# Tuning a nanobody against Aeropyrum thioredoxin

The target was thioredoxin from Aeropyrum, a member of a family of small proteins that carry out thiol-disulfide exchange. The starting binder, a nanobody of 126 residues, was modelled against a patch of loops and adjoining helices around an exposed tryptophan.

Target sequence: MWCSDRMGETVSGSLYQVARTLKDELLKIGDIISRRSSQILVDIDNENLPKVLSQHRVAVILFTAEWCGRCILMQDILTRIASRLFRDDIVFGRVDVDRAFSLAERYGVQHIPTTLIIVEGRVVDALVGSVSEEKLLERINRELTDIEKGGKRIAEKSK

Starting nanobody: QVQLVESGGGLVQAGDSLRLSCAASGRTFSKYAMGWFRQALGKEREFVAVIGPTGAYTYYTDSVKGRFTISRDNAKNTVYLQMNSLKPEDTAVYYCARNDPLRGRSFDSQGAYAYWGQGTQVTVSS

The predicted pose of the binder on its target:
């Protein structure tokens, strides 16, 4: 009955070699995607976090790990948003919980992926788990709108 | 091929402790997250705990937080589950699993894991 068993055994030698080669090529593609994310997303740790937060009014920070399949998807989403949203007052970053676990603890991040939106050093939103690009962008834009409203109220009072 | 072999299960009384071990074959153990799952009779296999490759990140299902501790020794290619204050509801077959990041699944889902051990029985009597 198992034609694939016999096919697998007689073809398994060449299918194994093809599968191994394809696996190697897929790993290389995954590495290329990871390098592109590194060119766009700021790698955040305990040493640079204060500077990142002081230099940007808004920080969108993904807590991630290299082995976390859902995190890889969110990293791609965040990278795409960062590539489209050209504002000097926003930084897009990531925290690797295997290397900087103390930051996850400090921000109360237990499950990964988790995306924090930080405005003027304060966490204003947390998206736990994977979310769509549309939802993440909506949440970012909501906070940008709130900043504009707050800035307008402050400016009016100072008149 | 990766082989995972659990050991350390047994029959204990409520309140007792047990330590499970999972020995992994292969040269790349330290590159993979490892998980523990359990399956009680008549129930679906459920997530218990996960540990990242470096041992820094750990996460637990709510029912075991504070009682169970996952750890690893990369020099010995072994992951552990220390189970304290055992309860009858902890009775299950416990499975060790190796995460596969290419599956794109949540680490608390069994679909995120490509390789599984045969399991070890833990029975907690009242």
């Amino acid at each position: 009955m198992w034609c694939s068993d016999r096919m697998g055994e007689t073809v398994s030698g060449s299918l194994y070699q093809v599968a191994r080669t394809l696996k190697d090529e897929l790993l290389k593609i995954g590495d290329i995607i990871s390098r592109r994310s590194s060119q766009i997303l700021v790698d955040i740790d305990n040493e640079n976090l204060p500077k990142v937060l002081s230099q940007h009014r808004v920080a969108v920070i993904l807590f991630t790990a290299e082995w976390c399949g859902r995190c890889i998807l969110m990293q791609d989403i965040l990278t795409r948003i960062a590539s489209r949203l050209f504002r000097d007052d926003i930084v897009f970053g990531r925290v690797d919980v295997d290397r900087a676990f103390s930051l996850a603890e400090r921000y109360g991040v237990q499950h990964i992926p988790t995306t924090l939106i930080i405005v003027e050093g304060r966490v204003v939103d947390a998206l736990v788990g994977s979310v769509s690009e549309e939802k993440l962008l909506e949440r970012i834009n909501r906070e940008l709108t709130d900043i504009e409203k707050g800035g307008k109220r402050i400016a009016e009072k100072s008149k | 091929q990766v082989q995972l072999v659990e050991s350390g299960g047994g029959l204990v009384q409520a309140g007792d402790s047990l330590r499970l071990s999972c020995a992994a074959s292969g040269r790349t153990f330290s590159k993979y997250a490892m998980g523990w799952f359990r399956q009680a009779l008549g129930k679906e296999r459920e997530f218990v705990a996960v540990i990242g490759p470096t041992g820094a990140y750990t996460y637990y299902t709510d029912s075991v937080k504070g009682r169970f501790t996952i750890s690893r020794d990369n020099a010995k290619n072994t992951v552990y589950l220390q189970m304290n204050s055992l309860k009858p509801e902890d009775t299950a077959v416990y499975y060790c699993a190796r995460n596969d990041p290419l599956r794109g699944r949540s680490f608390d889902s069994q679909g995120a894991y490509a390789y599984w051990g045969q399991g070890t029985q833990v029975t907690v009597s009242s």

All structures and binding effects described here were predicted by computation, and none was measured. Residues are numbered sequentially along each chain, without an antibody numbering scheme.

At the outset, the target's W67 was surrounded by binder residues A33 from CDR1, V50, P53 and Y57 from CDR2, and P101 and F107 from CDR3. CDR2 also reached the target's V97, D98, F101 and the loop from Q110 to I112, while CDR3 met that same loop and R70. Each trial made one mutation in the parent sequence, meaning the best design up to that point, and was judged against it.

## The target loops around H111 and D98

In trial 1, the predicted affinity of the binder for the target following D108->Q decreased relative to the parent sequence. The binder's D108, in CDR3, had only grazed the target's H111, whereas the longer, neutral glutamine formed a hydrogen bond with it. That new contact did not explain the decline. An exposed hydrogen bond often earns little, because both partners must give up bonds to water to make it. D108 was retained.

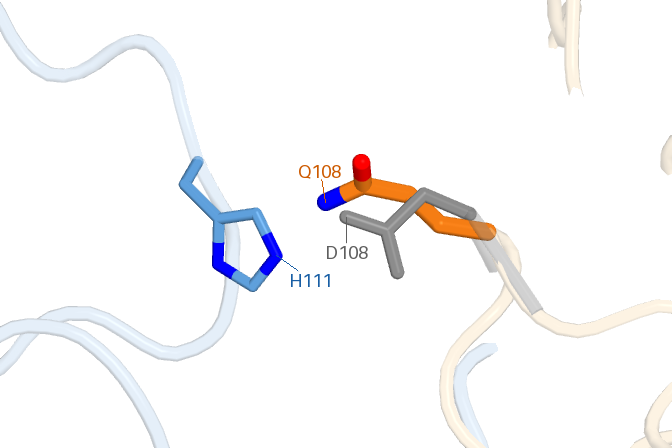
D108->Q beside the target's H111, with the old side chain in gray, the new one in orange and target residues in blue. Dashes in these pictures mark polar contacts in a single prediction; some don't hold up in repeat predictions, and the text doesn't count them.

With T54->E introduced in trial 2, the predicted affinity fell sharply. In CDR2, T54 had made a hydrogen bond to the backbone of the target's D98, but the glutamate variant could not be placed on the target with confidence. A plausible reason was that a short, neutral side chain suited this close approach, while glutamate brought extra length and a negative charge next to an aspartate. The threonine stayed.

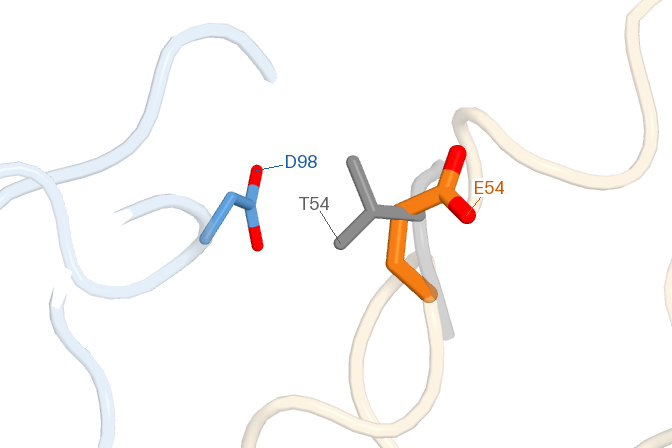
T54->E near the target's D98.

## The surface between W67 and I112, and nearby R70

After Y57->W in trial 3, the modelled affinity was much lower. The binder's Y57, also in CDR2, had rested against the target's W67, V97, F101 and I112 and made a hydrogen bond to the backbone of Q110. With tryptophan there, no reliable binding arrangement emerged. Aromatic character alone was evidently insufficient: the larger double ring may have fitted poorly, and it lacked the hydroxyl at the tip of tyrosine. The mutation was discarded.

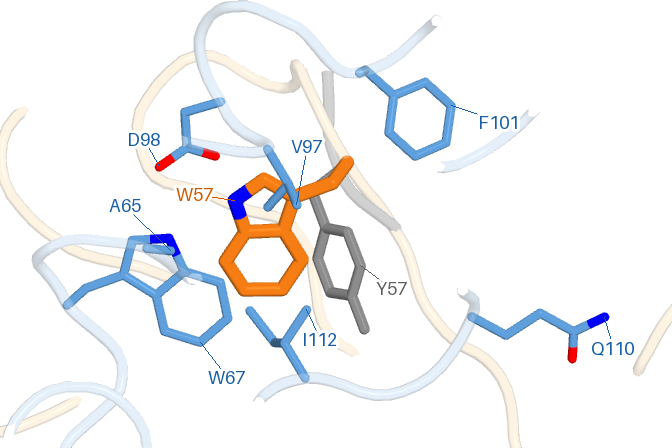
Y57->W overlaid on the parent's pose, among target residues including W67, V97, F101, Q110 and I112.

For R105->E in trial 4, the predicted verdict was improved binding. The binder's R105, in CDR3, had made only glancing contact with the target's G69 and R70, and glutamate formed a salt bridge with R70. The swap both removed a positive charge from the neighborhood of an arginine and supplied a negative one, so better charge complementarity was the likely benefit. E105 became part of the parent sequence.

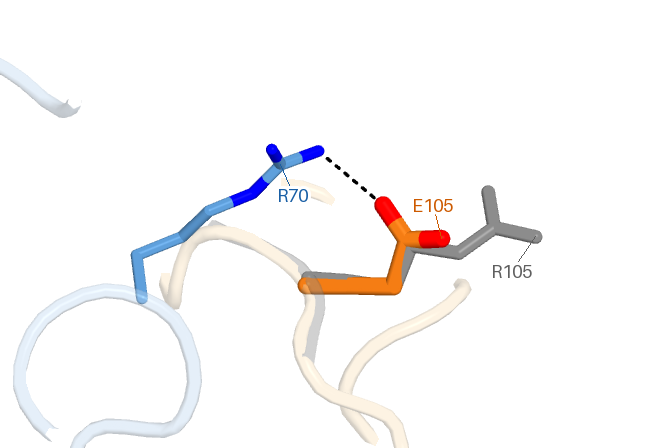
R105->E next to the target's R70.

In trial 5, the computed affinity following Y57->I dropped far below that of the new parent sequence. Tyrosine's packing and its bond to the target's Q110 backbone gave way to a complex too uncertain to interpret. Isoleucine is hydrophobic, but it is shorter, branches close to the backbone and has no polar tip. It probably could not span the surface that the ring had covered, and Y57 was kept.

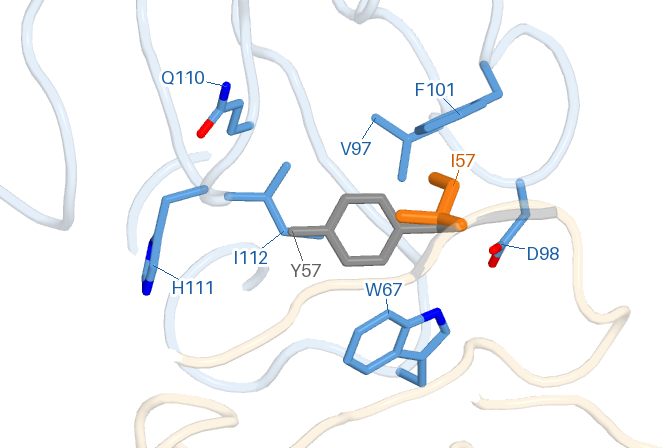
Y57->I superimposed on the parent's pose, with the target's W67, V97, F101, Q110 and I112 among the residues shown.

With F107->L introduced in trial 6, the expected affinity fell steeply. The binder's F107, in CDR3, had lain against the target's W67, H111 and I112. Leucine still reached W67 and I112 but lost H111, and the binder's V50 also lost its contact with W67. This suggested that the broad aromatic ring both covered more of the target and helped organize the packing around the tryptophan. Leucine was not adopted.

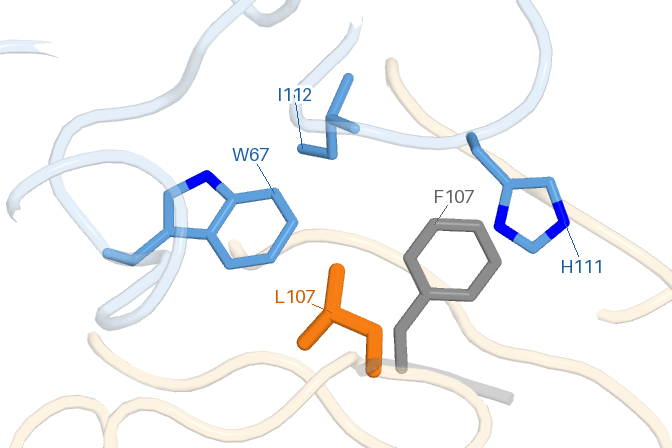
F107->L facing the target's W67, H111 and I112.

After F107->Y in trial 7, the predicted affinity was about the same. Tyrosine preserved the packing against the target's W67, H111 and I112 and added a hydrogen bond to the I112 backbone. Together with the leucine result, this pointed to the ring as the important feature, with the hydroxyl tolerated but bringing no clear benefit. The parent sequence kept F107.

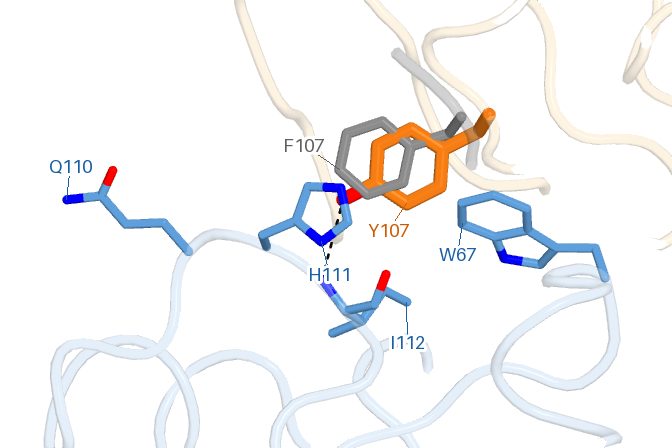
F107->Y with the target's W67, Q110, H111 and I112.

For Y57->D in trial 8, the computed verdict was much weaker binding. The nanobody adopted a different pose, in which D57 lay against the target's F86 and near the like charge of D88, away from tyrosine's partners around W67. A small, charged side chain was probably a poor match for the original hydrophobic surface. The new contacts were better read as a sign that the old arrangement had been lost than as a second site worth pursuing. The variant was dropped.

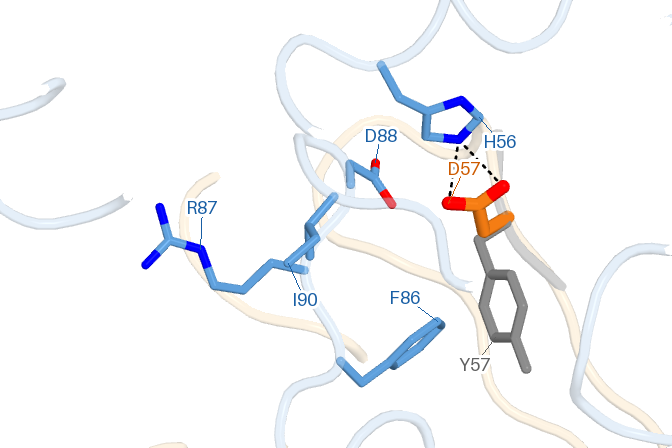
Y57->D with the old binder laid onto the new pose, near the target's F86, R87, D88 and I90.

In trial 9, the modelled affinity following Y57->Q decreased greatly against the parent sequence. The pose again changed, with Q57 touching the target's F86 and forming hydrogen bonds to the backbone of R87 and I90. Glutamine is neutral, so charge alone could not account for the sensitivity of this position. Hydrogen bonding without a ring apparently could not hold the binder at its original site, and tyrosine remained.

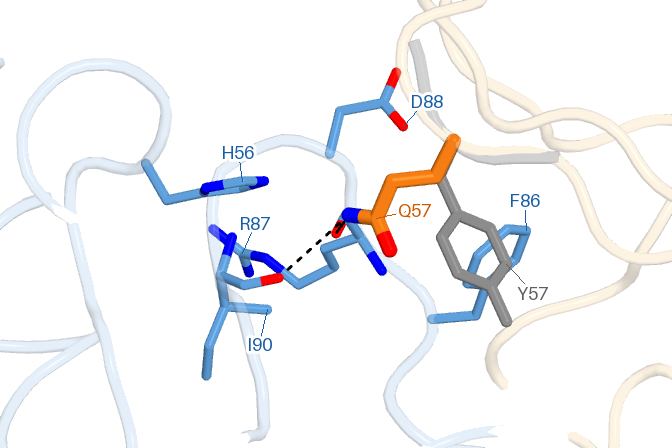
Y57->Q near the target's F86, R87, D88 and I90, with the old binder superimposed on the new pose.

## CDR3 beside R70 and L27

With E105->D introduced in trial 10, the predicted affinity held roughly steady. The shorter aspartate only brushed the target's R70, giving up the salt bridge, and a contact between the binder's A56 and the target's D98 also disappeared. This refined the lesson of trial 4. Since either acidic residue served, the earlier gain probably owed more to replacing the positive charge than to one precisely formed salt bridge. E105 was left in place.

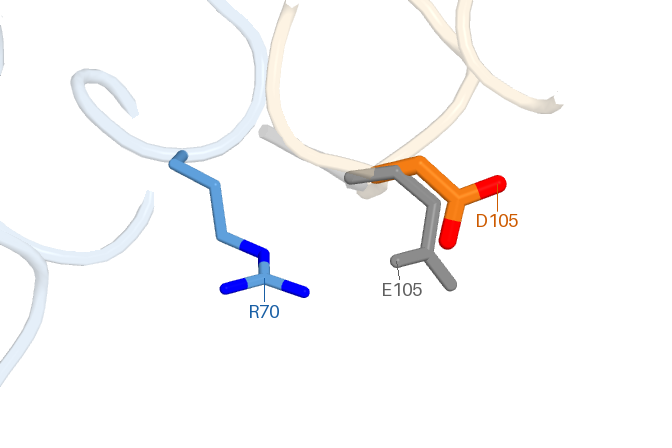
E105->D beside the target's R70.

After L102->Y in trial 11, the expected affinity was higher. The binder's L102, in CDR3, had made only marginal contact with the target's L27, and the tyrosine had no consistent target contact at all. The binder's A56 also stopped touching the target's D98. These contacts offered no explanation for the gain, although an effect on the shape of CDR3 was possible. Y102 joined E105 in the parent sequence.

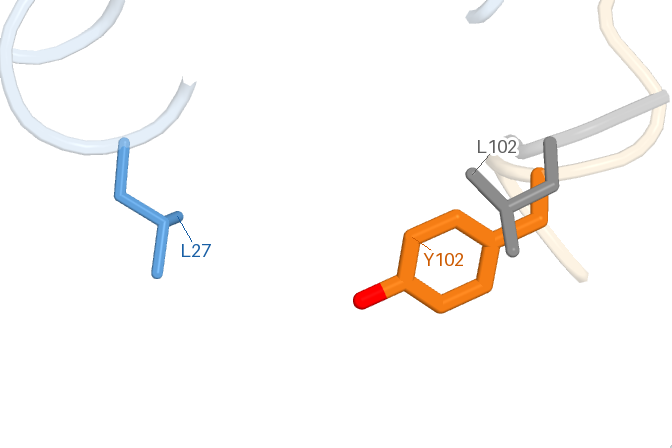
L102->Y near the target's L27.

## CDR2 along H111 and W67

For Y59->E in trial 12, the predicted verdict was substantially worsened binding. The binder's Y59 had packed against the target's Q110 and H111. Glutamate kept those contacts and added hydrogen bonds to H111 and the I112 backbone. Elsewhere, however, the binder's T54 lost its bond to the D98 backbone, and F107 lost contact with H111. The added polar contacts seemingly could not repay the loss of the ring and the disturbance to the rest of the interface. Y59 was retained.

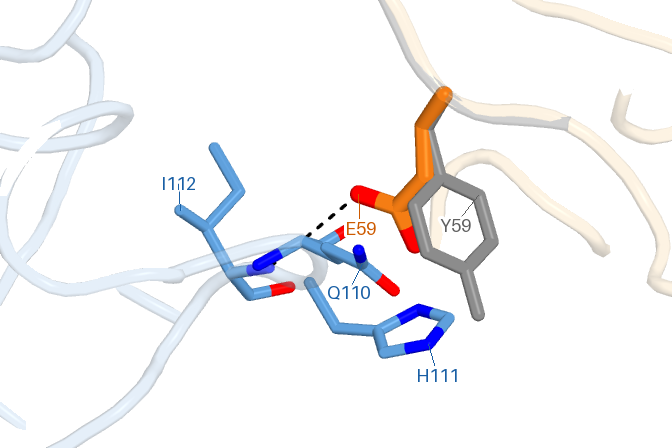
Y59->E with the target's Q110, H111 and I112, showing the old binder laid onto the new pose.

In trial 13, the computed affinity following G52->D fell well below that of the parent sequence. The binder's G52 had sat just within reach of the target's W67 and D98, and the aspartate variant yielded no dependable pose. A glycine with little contact can still matter, by leaving room or permitting a particular backbone shape. Aspartate may have crowded the tryptophan, repelled D98 or distorted CDR2, and this trial could not distinguish those causes. The glycine stayed.

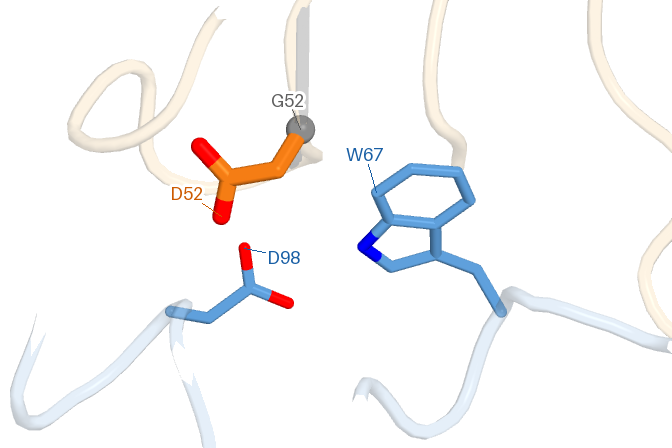
G52->D overlaid on the parent's pose beside the target's W67 and D98.

With Y57->L introduced in trial 14, the modelled affinity fell markedly. In place of tyrosine's contacts with the target's W67, V97, F101, Q110 and I112, there was again no trustworthy arrangement. Leucine branches farther from the backbone than isoleucine, so branching near the backbone was unlikely to be the whole problem. Taken together, the substitutions suggested that this position needed tyrosine's combination of size, flatness and a polar tip. Y57 was kept.

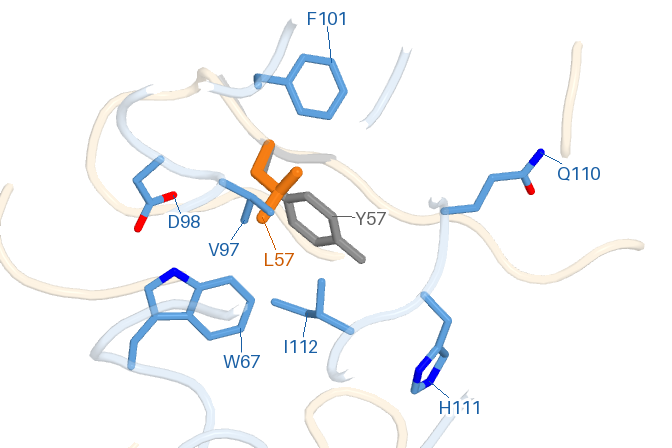
Y57->L placed on the parent's pose, among target residues including W67, V97, F101, Q110 and I112.

## CDR3 between W67 and the neighboring helices

After P101->L in trial 15, the predicted affinity was lower. The binder's P101 had packed against the target's W67, which leucine scarcely reached despite its greater size. The pose shifted, and the salt bridge between the binder's E105 and the target's R70 was lost. Proline probably offered both a compact surface for the tryptophan and a restraint on the CDR3 backbone. It remained in the parent sequence.

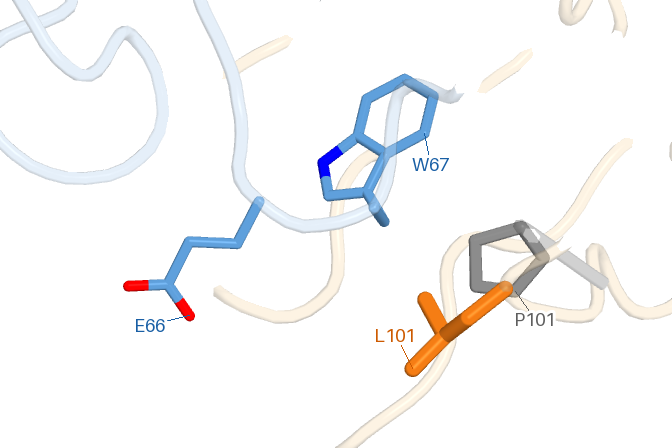
P101->L near the target's E66 and W67, with the old binder laid onto the new pose.

For R103->Y in trial 16, the computed verdict was improved binding. The binder's R103 had made no lasting contact with the target. Tyrosine settled against the target's helical residues L26, I29, I33, I72 and L73 and formed a hydrogen bond with D76, while its backbone bonded to that of L26. A hydrophobic patch with an acidic neighbor plausibly suited a nonpolar ring tipped with a hydroxyl.

The rest of the interface adjusted as well. The binder's Y57 gained a hydrogen bond to the target's I112 backbone, P101 reached L27, and Y102 reached K23. The mutation was carried forward even though E105 lost its salt bridge with R70 and F107 lost contact with H111.

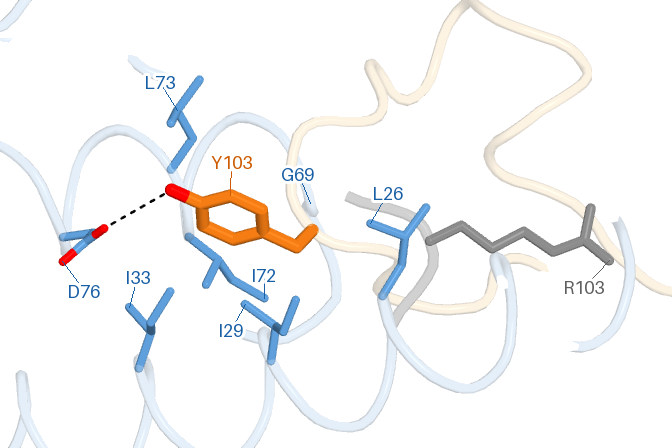
R103->Y among the target's L26, I29, I33, I72, L73 and D76, with the old binder superimposed on the new pose.

## The whole interface

The best design overall carried L102->Y/R103->Y/R105->E, all in CDR3. It had a confidently modelled interface and was predicted to bind far better than the starting nanobody.

Final nanobody: QVQLVESGGGLVQAGDSLRLSCAASGRTFSKYAMGWFRQALGKEREFVAVIGPTGAYTYYTDSVKGRFTISRDNAKNTVYLQMNSLKPEDTAVYYCARNDPYYGESFDSQGAYAYWGQGTQVTVSS

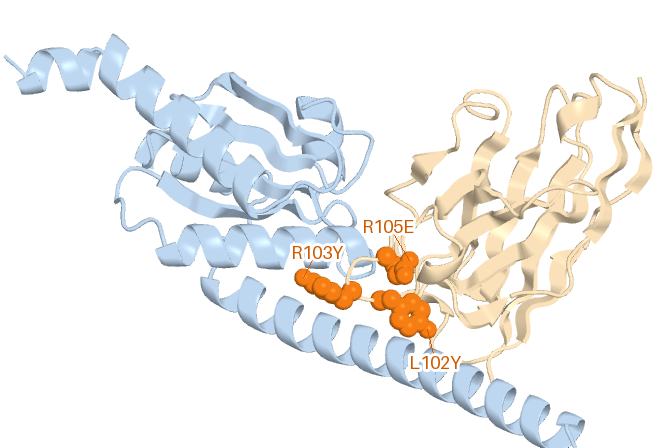
The final complex, with the target in pale blue, the binder in pale orange and the side chains that differ from the start as orange spheres.

The predictions favored a binder that enclosed the target's W67, here using A33, V50, P53, Y57, N99, P101 and F107. Within and around that core, they favored tyrosine specifically at binder position 57, an aromatic ring at 107 and tyrosine at 59 against the target's Q110 and H111. Compact residues were preferred over the replacements tried at binder positions 52, 54 and 101, where glycine, threonine and proline remained.

Beyond the core, the predictions favored tyrosine at binder position 103, covering the hydrophobic helical patch and reaching the target's D76. They also favored tyrosine at 102, which ended up against the target's K23, L26 and L27. At 105, an acidic residue was preferred to arginine near the target's R70, although in the final model E105 held R70 through a backbone hydrogen bond instead of a salt bridge.

The changes to avoid, by these predictions, were acidic side chains at binder positions 52 and 54 near the target's D98, removal of the rings at 57, 59 or 107, and enlargement of the ring at 57. An extra hydrogen bond was not enough by itself: the predictions favored keeping the aromatic core intact and extending its packing onto the neighboring helices.